# Tuning a minibinder against FAD-dependent thymidylate synthase

The target is FAD-dependent thymidylate synthase from Oceanithermus sp.

Target sequence: ALGVAREQARSVLPVGIYTEFYWKQDLHNLLHFLRLRLDHHAQAEIRAYARAVAEFVKARVPLVWRSFEEHVLNARTLSASELAALARLVDREAYAEALGQAGLSKSRVREALEKLFGEA

Starting binder: MDDDDDDFEIEIVRRYEDEDGKEESWYFKITDPNGKLVHRMQASFGYEDGRIVVIFRIYRRRQ

Here is the predicted structure of the unmutated complex.
């Protein structure tokens, strides 16, 4: 089972100075952990650990990772006052065109317009 | 953002594939700002009850 994972490190590392942990998570919970621990406010050691985990996740499930980046890591929440100010300043048609040029589908463009300008 | 992100270094030491040619496990080393190894980590994918799970074995240096 672990024959592929065999590590020469056992021959060079004293066992007595390391503590072993076993950690299992489904993908949903793992992404929640990454959201919290990739944050700049996380302690640097914990964030480095999270970055290592993130590299594995990126490689294994790249489409899930891209969605996570788009909708969680690189997303920001705006307050009602911030949205109202933007709605006053932003040209609806120019915004829709810019979102399409950024690669959003028509349905995502419609949702973005509804968030900023509309009620439903 | 800048200085804290450079304090620890991550190295992907090796990747192993299963018999079907799929990547199964990755090994990492994480070193502290003084260059000392503080974590060794093995990461792999598993499948339980219709869900993908990620399994880690973590070797943390005692303080």

All structures and binding effects here are computed predictions, and none was measured.

## Design 1

Problem: In the starting binder, I10 rests on the target's helical A48, R51 and A52, and R61 on target Y18. What does I10→D + R61→I do?

Solution: Predicted affinity holds steady, so the starting binder remains the current lead. D10 gives up A48 but forms a salt bridge with target R51, while I61 only grazes the target. The charge pair may offset the lost packing.

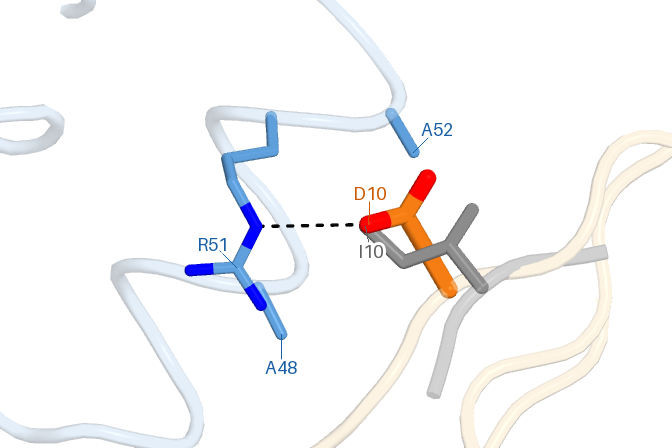
I10→D beside target A48, R51 and A52, with the old side chain gray, the new one orange and target residues blue. Only one of the repeated predictions is pictured each time, with dashes for its possible hydrogen bonds; the text counts only contacts that most of the models share.

## Design 2

Problem: Binder E24 grazes target F56, and A43 sits against it. Binder R60 pairs backbones with target T19, touches F21 and forms a salt bridge with E45. How does E24→L + A43→Y + R60→L fare?

Solution: Predicted affinity falls, and the binder cannot be placed reliably. Crowding at position 43 or the missing arginine charge could be responsible.

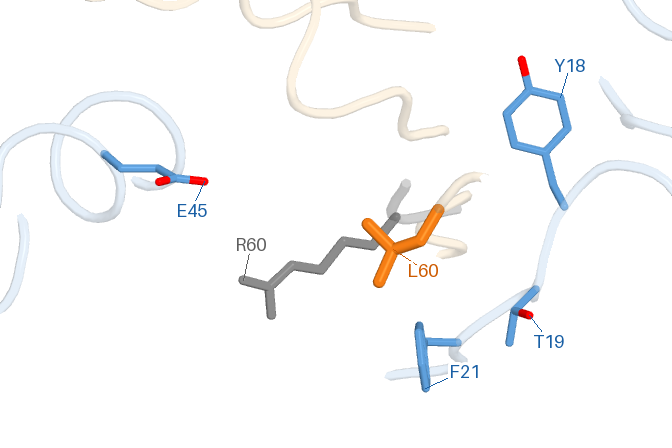
R60→L with target Y18, T19, F21 and E45.

## Design 3

Problem: Binder F8 covers target A44, E45 and A48, and I52 pairs backbones with target L27. What follows from F8→L + I52→L?

Solution: Predicted affinity is about the same, and the current lead stays. L8 keeps all three partners, suggesting that this patch needs no aromatic ring. L52 loses the backbone bond, while binder R57 gains a salt bridge to target E20.

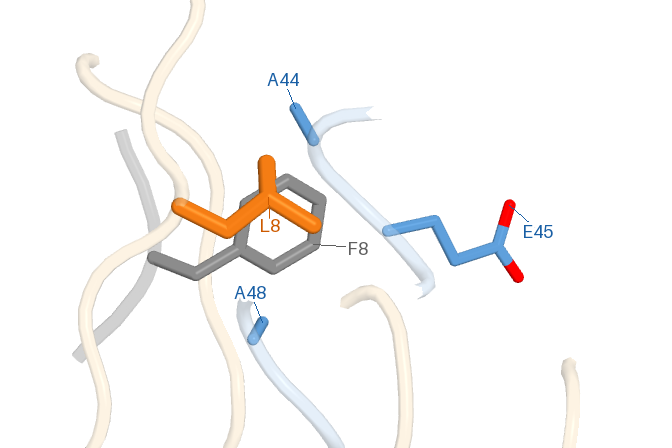
F8→L with target A44, E45 and A48.

## Design 4

Problem: Binder F8 lies on target A44, E45 and A48, L37 brushes target Y18, and R60 contacts target T19, F21 and E45. What about F8→T + L37→F + R60→L?

Solution: The swaps lower predicted affinity and leave the binding mode uncertain. R60→L is shared with design 2, which casts suspicion on losing that salt bridge, though neither design isolates it.

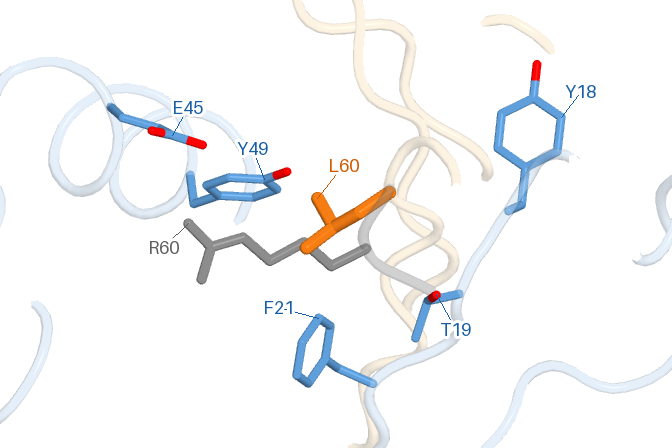
R60→L with target Y18, T19, F21, E45 and Y49.

## Design 5

Problem: Binder D4 lightly touches target A44 and R47, while F45 lies against target F56, R60 and V61. How does D4→T + F45→D compare?

Solution: There is no real change in predicted affinity, and neither swap is kept. T4 has no lasting contact. D45 loses V61 but forms a salt bridge with target R60, which may compensate for the missing ring.

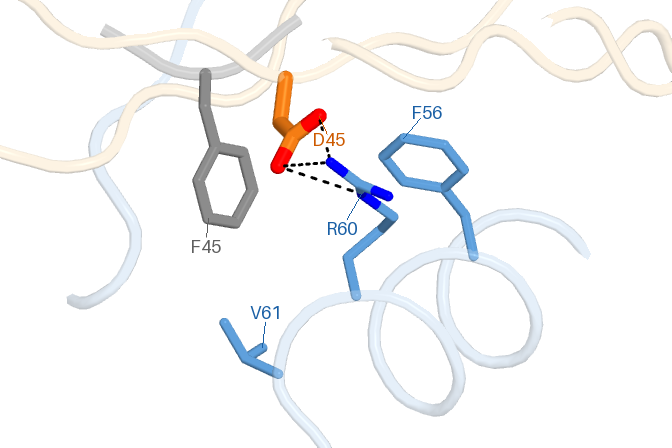
F45→D with target F56, R60 and V61.

## Design 6

Problem: Binder W26 covers target E55, F56 and A59, and E48 forms a salt bridge with target K24. Binder V54 pairs backbones with target Q25 and touches L30 and F56. What does W26→Y + E48→N + V54→E do?

Solution: Predicted affinity falls sharply, and no dependable pose emerges. Forcing a charge against hydrophobic L30 and F56 is a plausible cause, although the smaller ring and the lost charge pair may contribute.

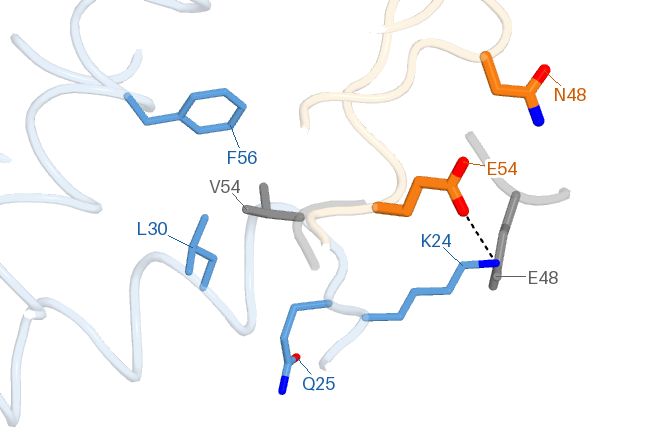
V54→E + E48→N with target K24, Q25, L30 and F56.

## Design 7

Problem: Binder Y16 makes no lasting target contact, and S44 only skims target F56. What comes of Y16→W + S44→N?

Solution: Predicted affinity stays level, as the current lead is matched but not replaced. W16 and N44 engage the target no more than the old residues, probably because both positions lie outside the core interface.

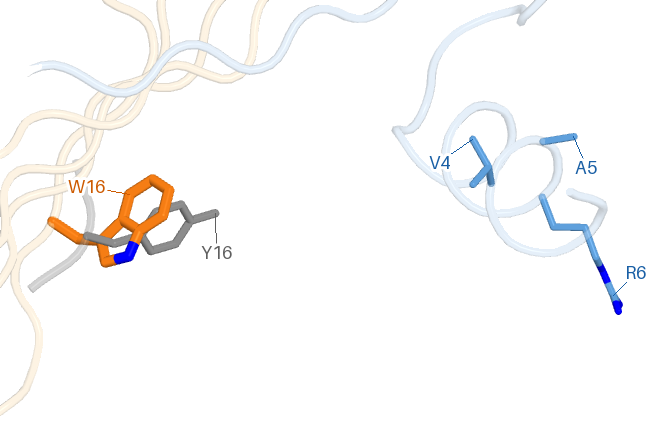
Y16→W with target V4, A5 and R6.

## Design 8

Problem: In the binder's opening loop, M1 grazes target H40 and D5 forms a salt bridge with target R47. How does M1→T + D5→Y fare?

Solution: Predicted affinity barely moves, and the swaps are dropped. Neither new residue holds on to the target. The salt bridge appears dispensable, as exposed charge pairs on flexible ends often are.

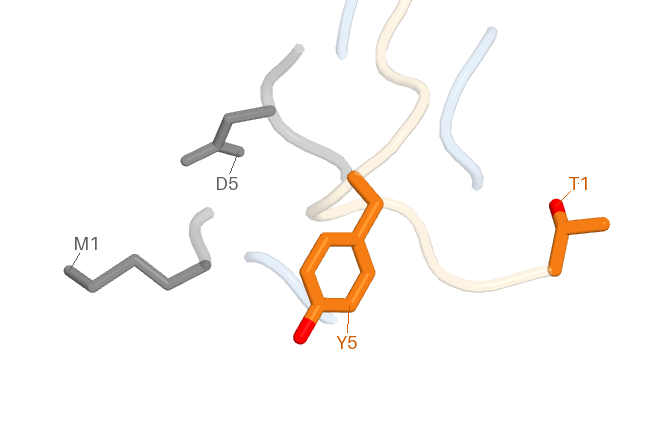
D5→Y + M1→T, with the old binder overlaid on the new pose and no target residue near enough to draw.

## Design 9

Problem: Binder F45 touches target F56, R60 and V61. The binder's own F56 pairs backbones with target W23 and contacts W23, L30 and V53. What is the effect of F45→M + F56→I?

Solution: Predicted affinity rises, making this the current lead. M45 keeps all three partners, I56 keeps all but L30, and binder V54 gains another hydrogen bond to target Q25. Slimmer hydrophobic side chains may let the strands settle better, but the credit cannot be divided.

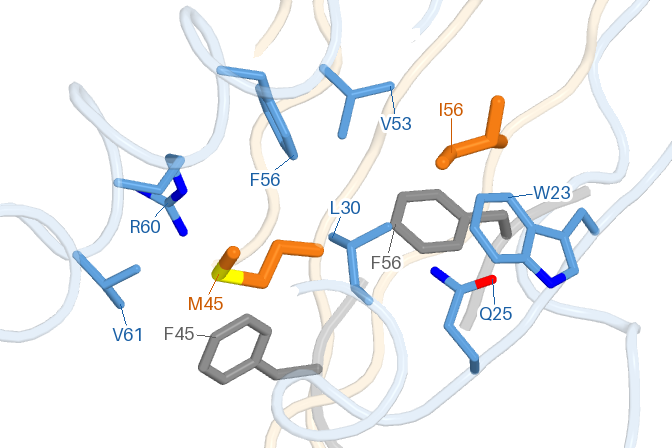
F56→I + F45→M with target W23, Q25, L30, V53, F56, R60 and V61.

## Design 10

Problem: Binder F28 rests on target A52, and I52 meets target L27 through both backbone and side chain. What does F28→N + I52→V do?

Solution: Predicted affinity falls below the current lead's. V52 preserves its contacts, but N28 hardly reaches A52, and binder I10 and I58 each lose a contact. Replacing a ring with a small polar group probably leaves the target helix poorly covered.

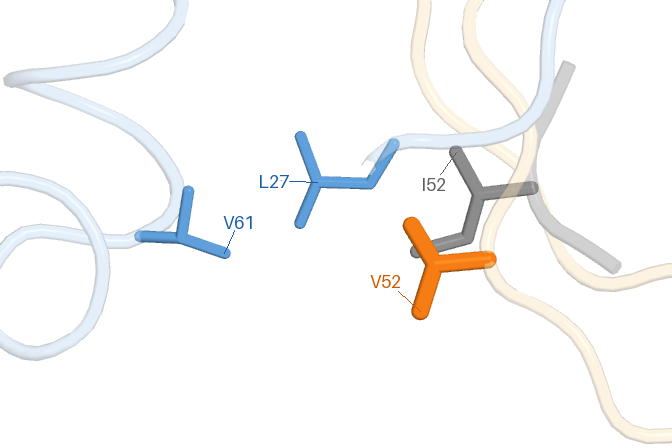
I52→V with target L27 and V61.

## Design 11

Problem: Binder D7 brushes target A44 and R47, while Y59 touches target L13, Y18 and E20. How does D7→V + Y59→F compare?

Solution: The pair lowers predicted affinity and is discarded. V7 has no stable contact, F59 retains only E20, and binder E24 loses its salt bridge to target R60. These changes do not single out a cause.

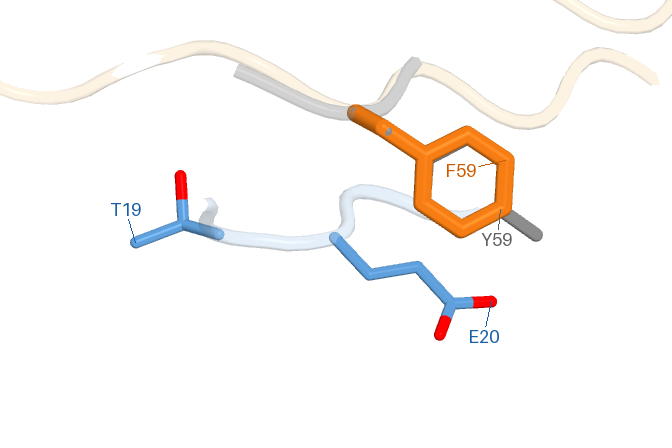
Y59→F with target T19 and E20, the old binder overlaid on the new pose.

## Design 12

Problem: Binder I55 touches target Y22 and K24. R57 touches target A9 and Y22 and forms a salt bridge with E20, while Y59 meets target L13, Y18 and E20. What about I55→Y + R57→H + Y59→H?

Solution: Predicted affinity is essentially unchanged, so the current lead stands. Y55 keeps K24, and H57 hydrogen-bonds to E20. H59 retains only E20, just as F59 does, so that loss alone is unlikely to explain design 11.

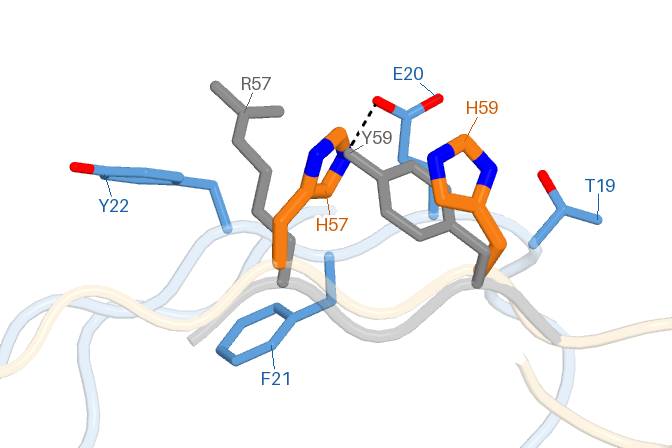
R57→H + Y59→H with target T19, E20, F21 and Y22, the old binder overlaid on the new pose.

## Design 13

Problem: Binder E23 has no persistent target contact, and R62 pairs backbones with target I17. What follows from E23→D + R62→Q?

Solution: Predicted affinity shows little difference, and nothing is carried forward. D23 stays unengaged. Q62 keeps the backbone bond, which needs no particular side chain, and settles against target I17 and Y18.

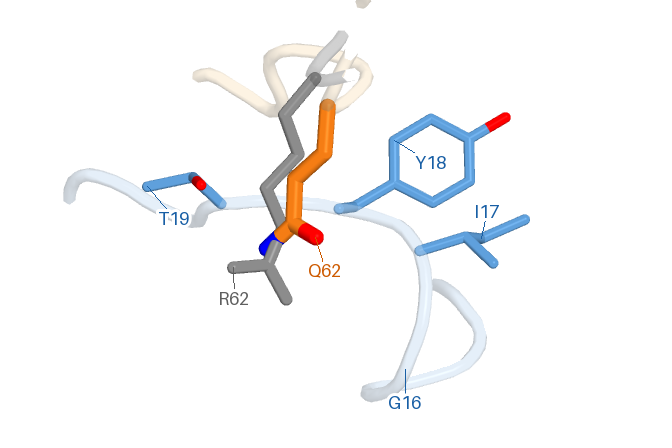
R62→Q with target G16, I17, Y18 and T19.

## Design 14

Problem: Binder H39 hydrogen-bonds to target E45 and touches Y49, R40 hydrogen-bonds to target Y18, and Y59 contacts target L13, Y18 and E20. How does H39→Y + R40→E + Y59→R fare?

Solution: The design ties with the current lead in predicted affinity and is set aside. Y39 reproduces the histidine's contacts, plausibly because it too is a ring that donates hydrogen bonds. E40 disengages and R59 keeps only Y18, at no evident net cost.

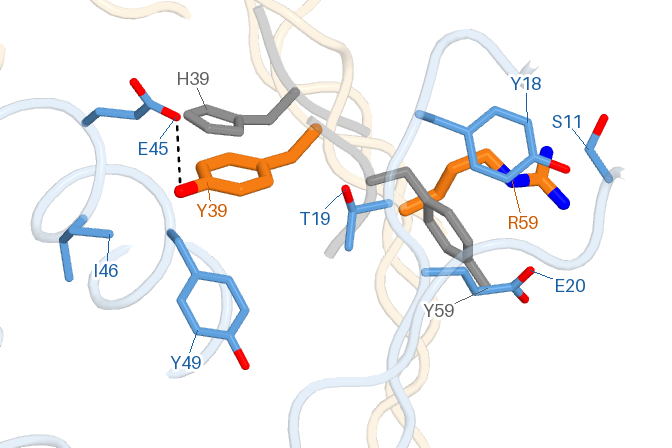
Y59→R + H39→Y with target S11, Y18, T19, E20, E45, I46 and Y49.

## Design 15

Problem: Binder Y27 makes no lasting target contact, and A43 sits against target F56. What does Y27→Q + A43→F do?

Solution: Predicted affinity falls steeply. Q27 remains unengaged. F43 reaches target A52, V53 and F56, but binder M41 loses A52 and I56 loses V53. The ring seems to displace its neighbours, which fits A43→Y in design 2, though losing Y27 could also affect the binder's fold.

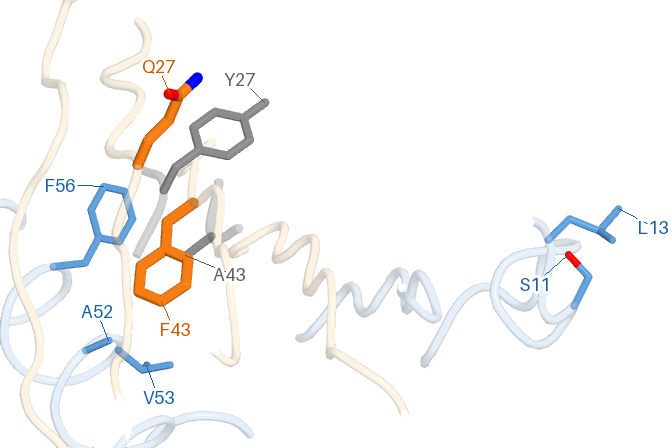
A43→F + Y27→Q with target S11, L13, A52, V53 and F56.

## Design 16

Problem: Binder I56 touches target W23 and V53, and I58 touches target F21 and Y49. They pair backbones with W23 and F21, respectively. What comes of I56→L + I58→M?

Solution: Predicted affinity holds, as does the current lead. Both new residues keep the same partners and backbone bonds, so these sites apparently accept similarly sized hydrophobic side chains.

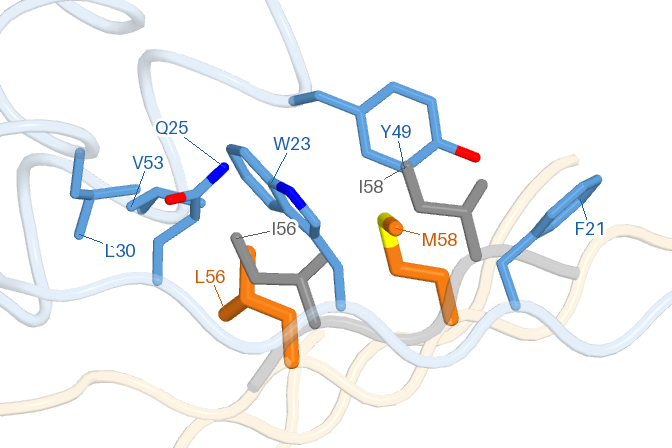
I56→L + I58→M with target F21, W23, Q25, L30, Y49 and V53.

## Design 17

Problem: Binder E24 forms a salt bridge with target R60, and binder V53 only skims target K24, Q25 and D26. How does E24→F + V53→M compare?

Solution: Predicted affinity rises, and this becomes the current lead. F24 trades the salt bridge for packing against target F56, A59 and R60, while the longer M53 lies along K24, Q25 and D26. Either could help by burying more surface. Design 2 also has a hydrophobic residue at 24, but its other swaps obscure the comparison.

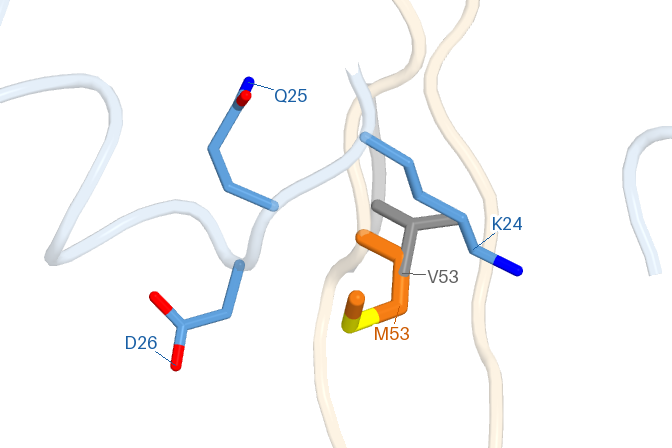
V53→M with target K24, Q25 and D26.

## Design 18

Problem: Binder H39 now hydrogen-bonds to target E45 and Y49, and Y59 touches target A9, L13 and E20. What does H39→Y + Y59→R do here?

Solution: Predicted affinity is about level, so neither swap is adopted. Y39 still touches both partners and bonds to the E45 backbone, while R59 meets Y18 and E20. As in design 14, both positions appear tolerant.

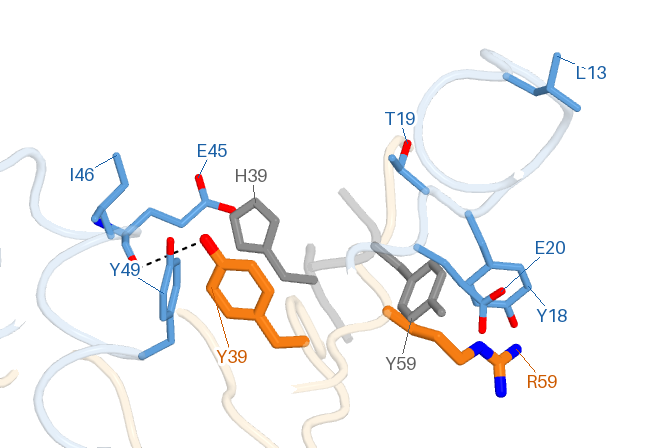
H39→Y + Y59→R with target L13, Y18, T19, E20, E45, I46 and Y49.

## Design 19

Problem: Binder D3 has no stable target contact, and A43 touches target F56. Binder I58 pairs backbones with target F21 and contacts Y49. What is the effect of D3→H + A43→P + I58→T?

Solution: Predicted affinity rises, giving a new current lead. H3 stays unengaged, and compact P43 keeps F56. T58 retains the backbone bond, touches both aromatic residues and hydrogen-bonds to Y49, while binder F24 loses its packing on target F56 and R60. The threonine hydroxyl may help, but no swap is isolated.

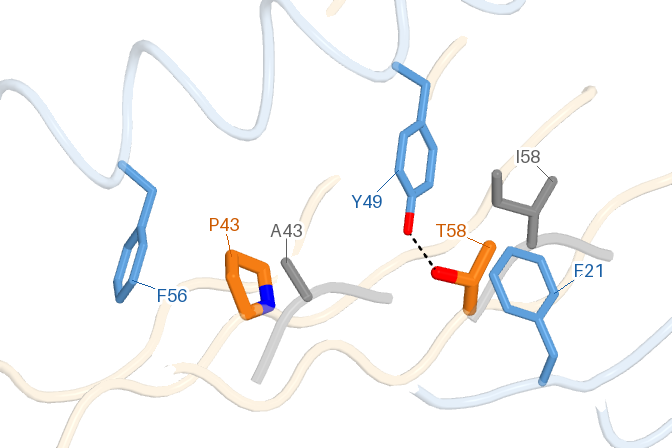
I58→T + A43→P with target F21, Y49 and F56.

## What the target wants

Design 19 is the best overall. It combines the swaps from designs 9, 17 and 19, with a confidently modelled interface and far higher predicted affinity than the starting binder.

Final binder: MDHDDDDFEIEIVRRYEDEDGKEFSWYFKITDPNGKLVHRMQPSMGYEDGRIMVIIRTYRRRQ

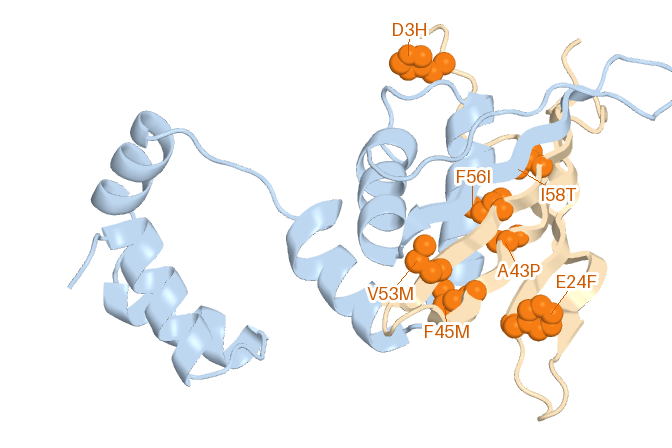
The whole final complex, with the target pale blue, the binder pale orange and side chains that differ from the start as orange spheres.

The predictions favor a binder strand that extends the target's sheet, with binder positions 52, 54, 56, 58, 60 and 62 pairing backbones with target L27, Q25, W23, F21, T19 and I17. Along it, the best design has methionine at 53, hydrophobic valine at 54, medium-sized aliphatic isoleucine at 56, and threonine at 58 within reach of target Y49.

Against the target helix from A44 to R60, they favor hydrophobic cover from binder F8, W26, F28, I30, M41 and M45, a compact residue at 43, and a hydrogen-bonding ring at 39 facing target E45. Phenylalanine at 24 arrives with an improvement, but its contacts do not persist. Binder position 59 accepts histidine or arginine, and the first few residues seem to matter little.

The changes to avoid, each seen only alongside other swaps, are a bulky ring at binder position 43, a charge at 54, a small polar residue at 28 and leucine in place of binder R60.